# Reshaping a nanobody against RsfS

The target is ribosomal silencing factor RsfS from Actinomycetota.

Target sequence: MTEPQSLQQSTLERSTQPVREGGGVDDPHALALAIAKVADDLKAQDIVILSVADAVGYADYFVLATGNTDRQTKAVHDNVLKTIKDDERIIPKRVEGVTEATWILMDYLDVVLHVFTPDARDFYRLDRLYGDVPRESFGTPS

Starting nanobody, numbered sequentially along the chain: QVQLVETGGGLVQPGGSLRLSCTASGFISIFAFMTWYRQAPGKQRELVAVISLSRDYTNYTDSVRGRFTISRDNTKNMVYLQMNSLKPEDTAVYYCNVALSDSWGQGTQVTVSS

Backbone model:
């Protein structure tokens, strides 16, 4: 037997909580998975979560994703921004690259999302740059 | 806001060399790459070379690979582009920038002509 009113009240309580920039979240890996899920729902490819805490001092995870077009990278940006704000009450500290949209960076402090078009993914090669860190793939292989 | 100053351009004969310099000031994200671009008359600005600010990584567009070398001096906030074996097709205004930035300097003209 379901309790829809309890679920509705819990959802409403989260949606009315103050919005804040990221940093010091309870579970950075869960935030990385939530971001990766949004990218996957929009059919982004080659989604990888890099555990970078020991390689850099400013973040625990990078999420890398590929959108086949600049419109798809923008859609990932728009939907991550909305979903993470709605579900987690977190906004990014900074966002870069949305105008050209060949590489969009969304800095949630504990987690940084990088969304590339394929040519940009191959050119900057963040996967290789951090080839020595733990990683996990997310979503359906392309 | 990032401010960018490019220097080192000039007129050079084919086969010659030039070294471009880029000074960047203002906030620069530690995620960022410093990038050289070029724009020939009537063409779109194209990416030439990239260097990571945080790790040892460089890459080049195919047309300059093996002839151009990007490097940096973090103590001076300088990025350089050593251009060897210059060809007339390399004639352009050269710009440096932080990747993802929409702010541009005035660039420096490189002309390769006999």
């Amino acid at each position: 037997m379901t309790e829809p009113q309890s679920l509705q009240q819990s959802t409403l309580e989260r949606s009315t909580q103050p919005v804040r920039e990221g940093g010091g979240v309870d579970d950075p890996h869960a935030l990385a998975l939530a971001i990766a899920k949004v990218a996957d729902d929009l059919k982004a490819q080659d989604i990888v979560i890099l555990s970078v805490a020991d390689a850099v001092g400013y973040a625990d995870y990078f999420v890398l994703a590929t959108g086949n077009t600049d419109r798809q990278t923008k859609a990932v940006h728009d939907n991550v921004l909305k979903t993470i704000k709605d579900d987690e009450r977190i906004i990014p500290k900074r966002v870069e690259g949305v105008t050209e949209a060949t590489w969009i960076l969304m800095d949630y402090l504990d987690v940084v999302l990088h969304v590339f078009t394929p040519d940009a993914r191959d050119f900057y090669r963040l996967d290789r740059l951090y080839g020595d860190v733990p990683r996990e793939s997310f979503g359906t292989p392309s | 806001q990032v401010q960018l100053v490019e220097t080192g351009g000039g007129l050079v004969q084919p086969g010659g060399s030039l070294r471009l310099s880029c000074t960047a000031s203002g906030f620069i994200s530690i995620f960022a790459f410093m990038t050289w671009y070029r724009q020939a008359p009537g063409k779109q600005r194209e990416l030439v070379a990239v260097i990571s600010l945080s790790r040892d990584y460089t890459n080049y567009t195919d047309s300059v690979r093996g002839r151009f070398t990007i490097s940096r001096d973090n103590t001076k906030n300088m990025v350089y582009l050593q251009m060897n074996s210059l060809k007339p097709e390399d004639t352009a205004v050269y710009y440096c920038n932080v990747a993802l930035s929409d702010s541009w300097g005035q660039g420096t003209q490189v002309t390769v002509s006999s």

Every structure here is predicted, and every verdict on binding is computed from those structures rather than measured.

## Candidate 1: Y57L

The binder's Tyr57, in CDR2, hydrogen-bonds to the backbone of target Phe123 and lies against Tyr124, Arg125 and Leu129. With Y57L introduced, predicted affinity holds about steady, and the starting design remains the incumbent.

Leucine keeps only the Leu129 contact, while binder Asn59 picks up target Arg125. That may compensate in part, and the tyrosine's hydrogen bond looks dispensable.

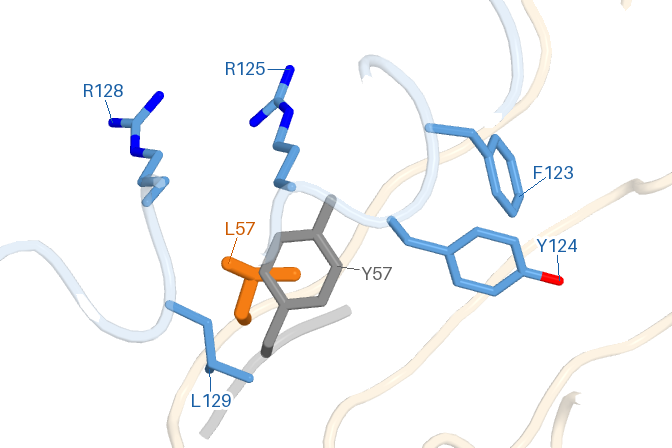
Y57L, with the old side chain in gray, the new one in orange, and target residues including Phe123, Tyr124 and Leu129 in blue. These views use one predicted model apiece and draw its polar contacts as dashes; the text follows the consensus of the predictions, so the two can differ.

## Candidate 2: F31I, D56V and L100F

In CDR1, Phe31 touches target Tyr58, Leu105, Asp107 and Val112. CDR2's Asp56 grazes target Leu129, and CDR3's Leu100 covers target Glu96, Gly97, Trp103 and Leu105. The predicted consequence for complex formation is a large gain, and all three changes carry forward.

Ile31 now meets target Trp103 and His114, and its neighbor Ile30 gains target Leu105 and Asp107. Val56 has no lasting contact, and Phe100 keeps leucine's partners. Better packing over the target's strands is plausible, but no single change can take the credit.

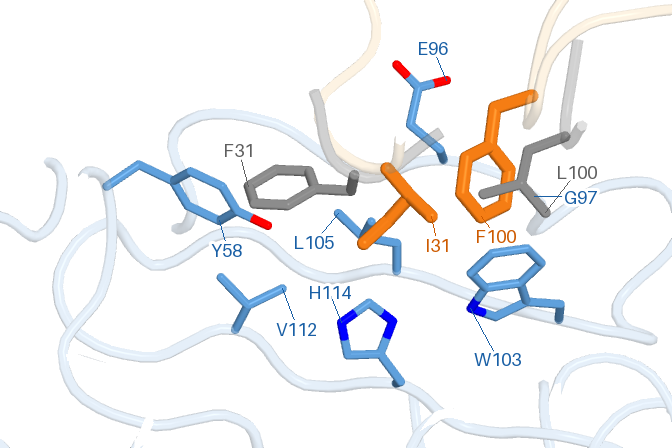
F31I and L100F near target Tyr58, Glu96, Trp103, Leu105 and His114.

## Candidate 3: F100S

The binder's Phe100 rests on target Glu96, Gly97, Trp103 and Leu105. The computed effect of F100S on binding is strongly unfavorable, so the incumbent stays.

No reliable binding arrangement emerges. A small, polar serine probably cannot cover the tryptophan and leucine as the ring does.

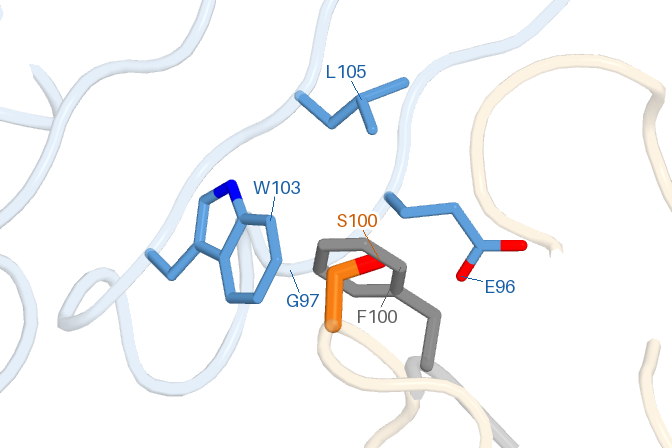
F100S beside target Glu96, Gly97, Trp103 and Leu105.

## Candidate 4: Y57F

This removes the hydroxyl from binder Tyr57, which bonds to the target's Phe123 backbone and touches Tyr124, Arg125 and Leu129. With Y57F introduced, predicted affinity rises, making this the incumbent.

Phe57 gives up the hydrogen bond, keeps the packing and adds target Arg128. Since leucine only matches tyrosine, the likely advantage is a broad ring free to settle without having to satisfy a hydroxyl.

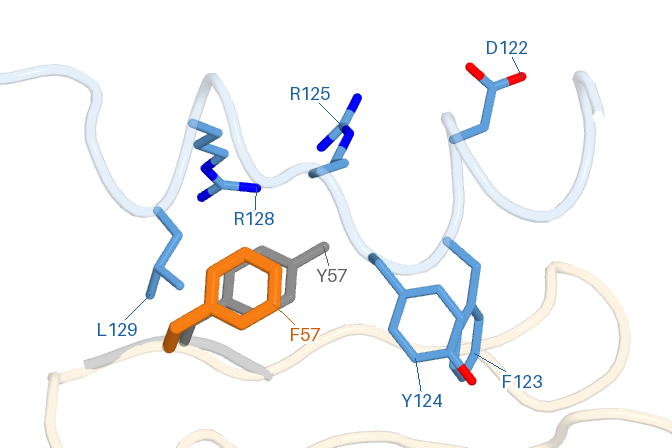
Y57F among target Phe123, Tyr124, Arg125, Arg128 and Leu129.

## Candidate 5: I30L, R55Y and F100N

Binder Ile30 touches target Tyr58 and Leu105, CDR2's Arg55 engages target Leu129, Tyr130 and Asp132, and Phe100 covers the target's Trp103 patch. Together, the changes bring a large loss in modelled complex formation and are dropped.

The binder cannot be placed with confidence. Losing the Phe100 ring could be enough, judging by F100S, but the other changes may contribute.

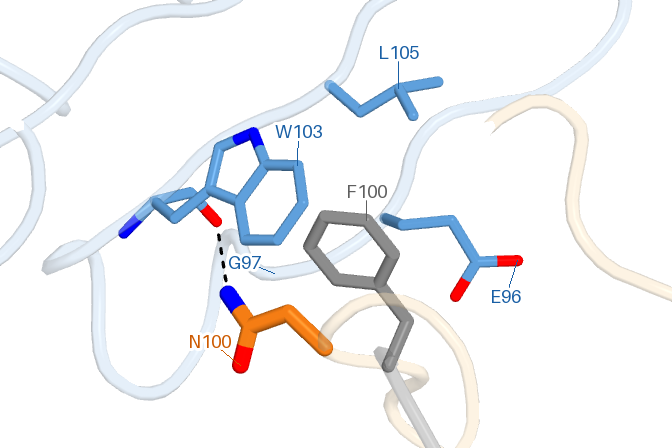
F100N beside target Glu96, Gly97, Trp103 and Leu105.

## Candidate 6: F100S

Serine again replaces the binder ring lying on target Glu96, Gly97, Trp103 and Leu105, this time with Phe57 present. The predicted effect on binding is heavily unfavorable, and Phe100 stays.

Again there is no trustworthy pose, suggesting that the improved CDR2 cannot make up for this loss in CDR3.

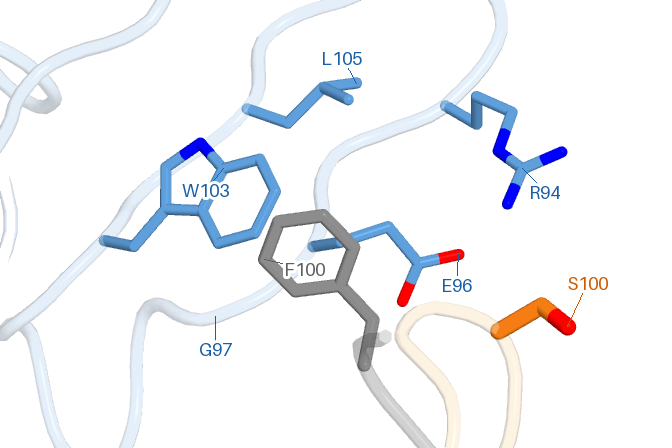
F100S laid onto the incumbent's pose, near target Arg94, Glu96, Trp103 and Leu105.

## Candidate 7: A99N

Ala99, in CDR3, sits against target Trp103. With A99N introduced, expected affinity falls sharply, and alanine is retained.

The predicted complex is too uncertain to read contacts from. Asparagine may crowd the tryptophan or bury an amide without hydrogen-bonding partners.

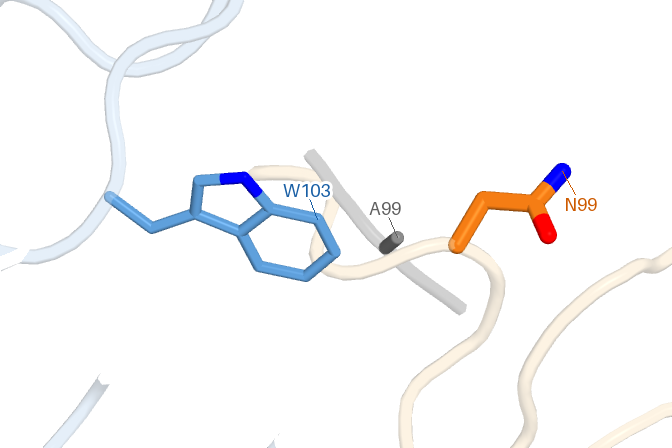
A99N laid onto the incumbent's pose beside target Trp103.

## Candidate 8: I30S

Binder Ile30 presses against target Tyr58 and Leu105, and its backbone hydrogen-bonds to that tyrosine. For predicted complex formation, I30S means a large loss, so the incumbent stands.

Ser30 touches only Tyr58, and the binder shifts. Its Ile31 loses target Trp103, its Thr35 loses target Phe123, and its Asn59 loses a bond to the target's Asp122 backbone. Isoleucine's hydrophobic bulk seems to help seat the wider interface.

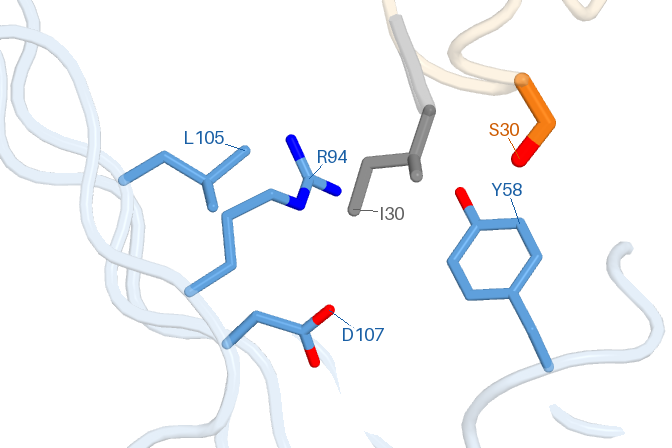
I30S near target Tyr58, Arg94, Leu105 and Asp107.

## Candidate 9: R55L

Binder Arg55 lies along target Leu129 and Tyr130, hydrogen-bonds to the Leu129 backbone and forms a salt bridge with Asp132. R55L comes out strongly unfavorable for computed binding and is discarded.

Leucine preserves both packing contacts but neither polar interaction, which suggests that arginine's charged tip provides much of its value.

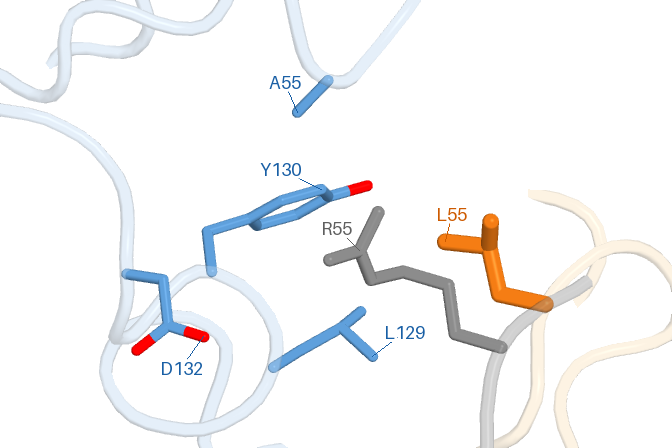
R55L near target Ala55, Leu129, Tyr130 and Asp132.

## Candidate 10: F100P

Proline replaces binder Phe100 over target Glu96, Gly97, Trp103 and Leu105. With F100P introduced, predicted affinity falls, and the incumbent is unchanged.

Pro100 keeps all those partners except Gly97, perhaps explaining why it costs less than serine. Binder Tyr37 and Ala99 gain contacts with target Tyr124, but binder Asp102 approaches the like-charged target Glu96. Contacts from binder Ile30, Thr35 and Asn59 to target Leu105, Phe123 and Asp122, respectively, also disappear.

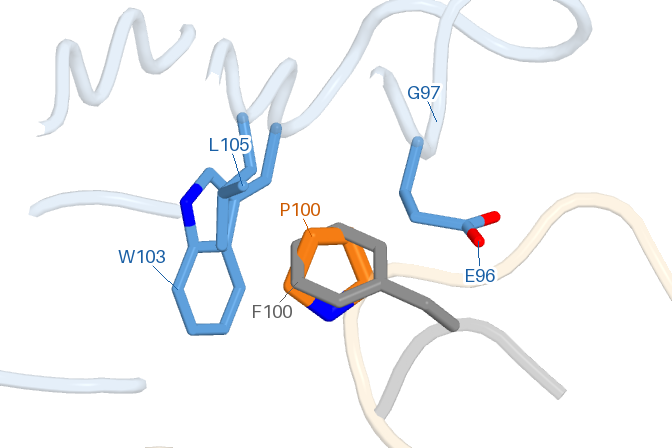
F100P beside target Glu96, Gly97, Trp103 and Leu105.

## Candidate 11: T35S, R55H and F100G

CDR1's Thr35 touches target Phe123, Arg55 pairs with target Asp132, and Phe100 covers the target's Trp103 patch. The modelled consequence is a large loss of binding, and none of the changes is kept.

No dependable pose results. Removing both the ring and the arginine probably hurts, as earlier single changes suggest, while T35S cannot be judged separately.

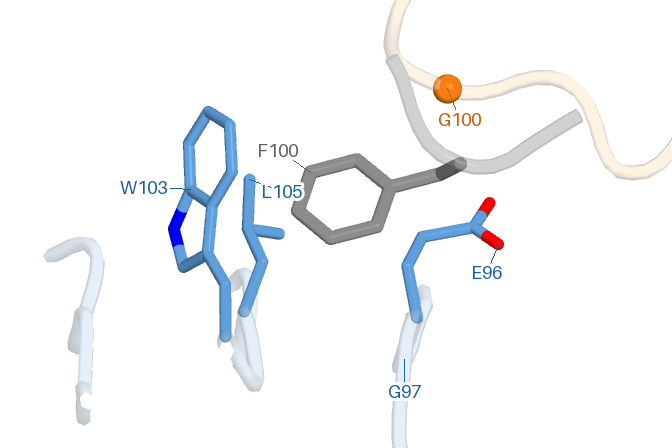
F100G laid onto the incumbent's pose, with target Glu96, Gly97, Trp103 and Leu105.

## Candidate 12: I30V, I31T and T35G

Within CDR1, Ile30 contacts target Tyr58 and Leu105, Ile31 contacts target Phe62, Trp103 and His114, and Thr35 contacts target Phe123. The predicted effect on binding is very unfavorable, leaving the incumbent in place.

Val30 and Thr31 reach only Tyr58, and Gly35 has no stable partner. Binder Asn59 gains packing against target Phe123 but loses its bond to Asp122. The smaller side chains probably leave hydrophobic surface uncovered, though their individual shares are unknown.

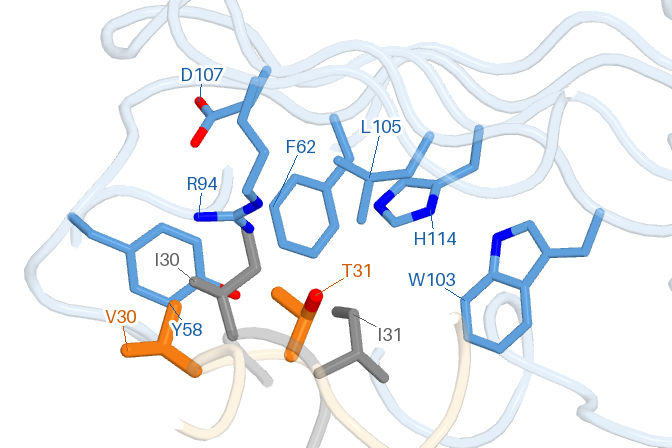
I30V and I31T near target Tyr58, Phe62, Trp103, Leu105 and His114.

## Candidate 13: I31V, N59Q and F100Q

Binder Ile31 and Phe100 both touch target Trp103, while CDR2's Asn59 hydrogen-bonds to the target backbone at Asp122 and Phe123. With these changes introduced, computed affinity drops steeply, and they are set aside.

The binder docks differently. Val31 brushes target Glu100, Gln59 bonds to target Tyr58 and Tyr130, and Gln100 bonds to target Thr102 while touching Ala120, Phe123 and Tyr124. These new hydrogen bonds apparently do not replace the original fit.

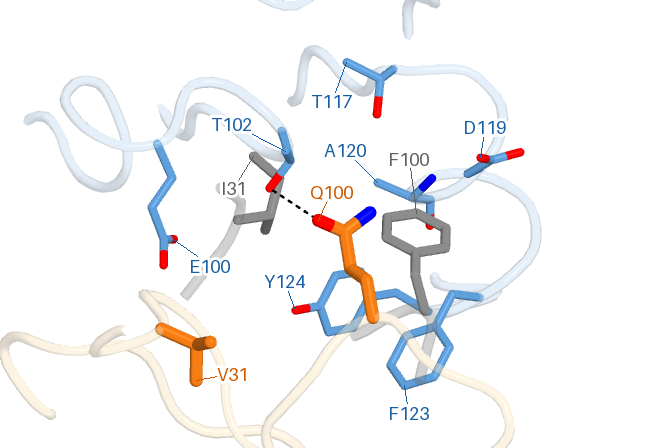
F100Q and I31V, with the old binder laid onto the new pose, near target Glu100, Thr102, Phe123 and Tyr124.

## Candidate 14: S29I

Ser29, in CDR1, only skims target Arg94. The consequence of S29I for predicted complex formation is a large loss, so serine stays.

No convincing pose is found, and that faint contact does not explain why. A bulky, branched residue might distort the loop.

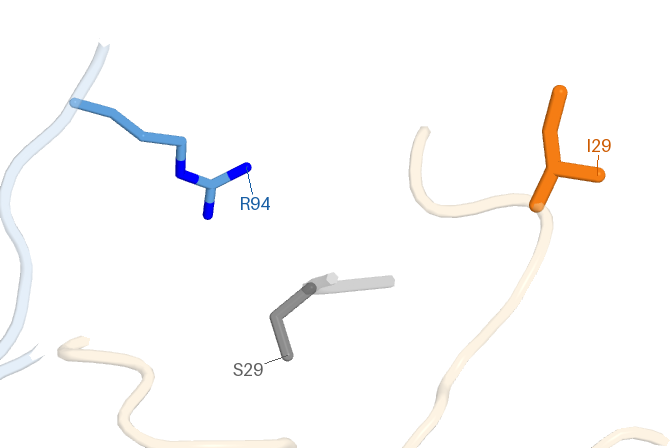
S29I laid onto the incumbent's pose beside target Arg94.

## Candidate 15: F33L

CDR1's Phe33 contacts target Trp103, Tyr124, Leu126 and Leu129. The computed effect of F33L on binding is favorable, and this becomes the incumbent.

Leu33 touches only Trp103, so its contacts do not account for the gain. A smaller side chain may let the surrounding residues settle better.

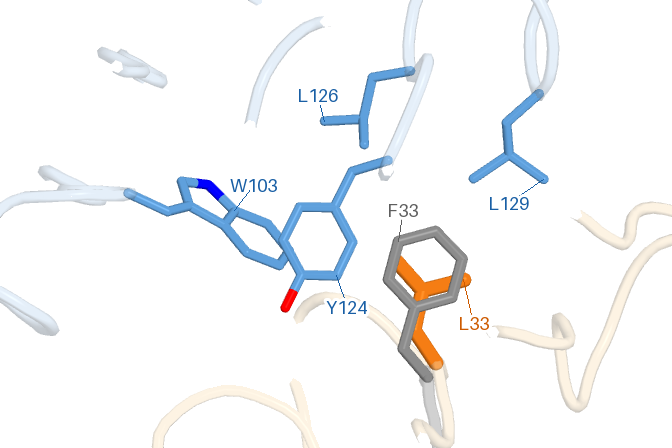
F33L among target Trp103, Tyr124, Leu126 and Leu129.

## The resulting design and what RsfS wants

Candidate 15 is the best overall, carrying F31I, F33L, D56V, Y57F and L100F. Its interface is confidently modelled, and its predicted binding is far better than the starting design's.

Final sequence: QVQLVETGGGLVQPGGSLRLSCTASGFISIIALMTWYRQAPGKQRELVAVISLSRVFTNYTDSVRGRFTISRDNTKNMVYLQMNSLKPEDTAVYYCNVAFSDSWGQGTQVTVSS

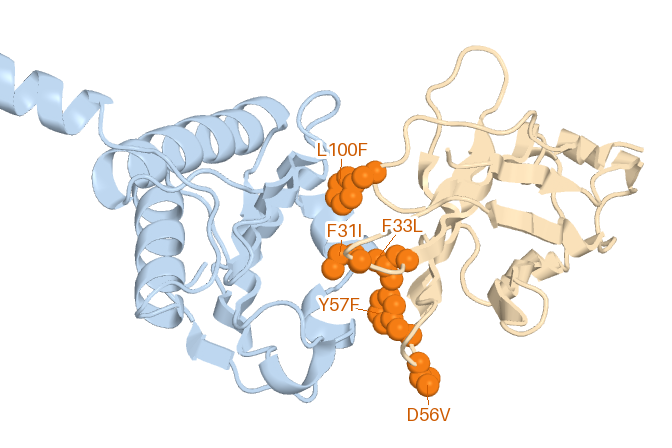
The final complex, with the target in pale blue, the binder in pale orange, and side chains that differ from the start as orange spheres.

The predictions favor hydrophobic coverage of the target's strands around Trp103 and Leu105. On the binder, that means a large ring at 100, a small alanine at 99, isoleucine at 30, and leucine over phenylalanine at 33. Ile31 joins this cluster, although it is never tested alone.

Along the target's stretch from Asp122 to Asp132, they favor binder Phe57 for packing and Arg55 for its salt bridge and backbone hydrogen bond. Binder Thr35, Leu47, Val50 and Asn59 add contacts around target Phe123, with their individual importance unresolved.

The predictions argue against small polar residues at binder positions 30 and 100, proline at 100, added bulk at 29 or 99, and trading Arg55 for a purely hydrophobic side chain.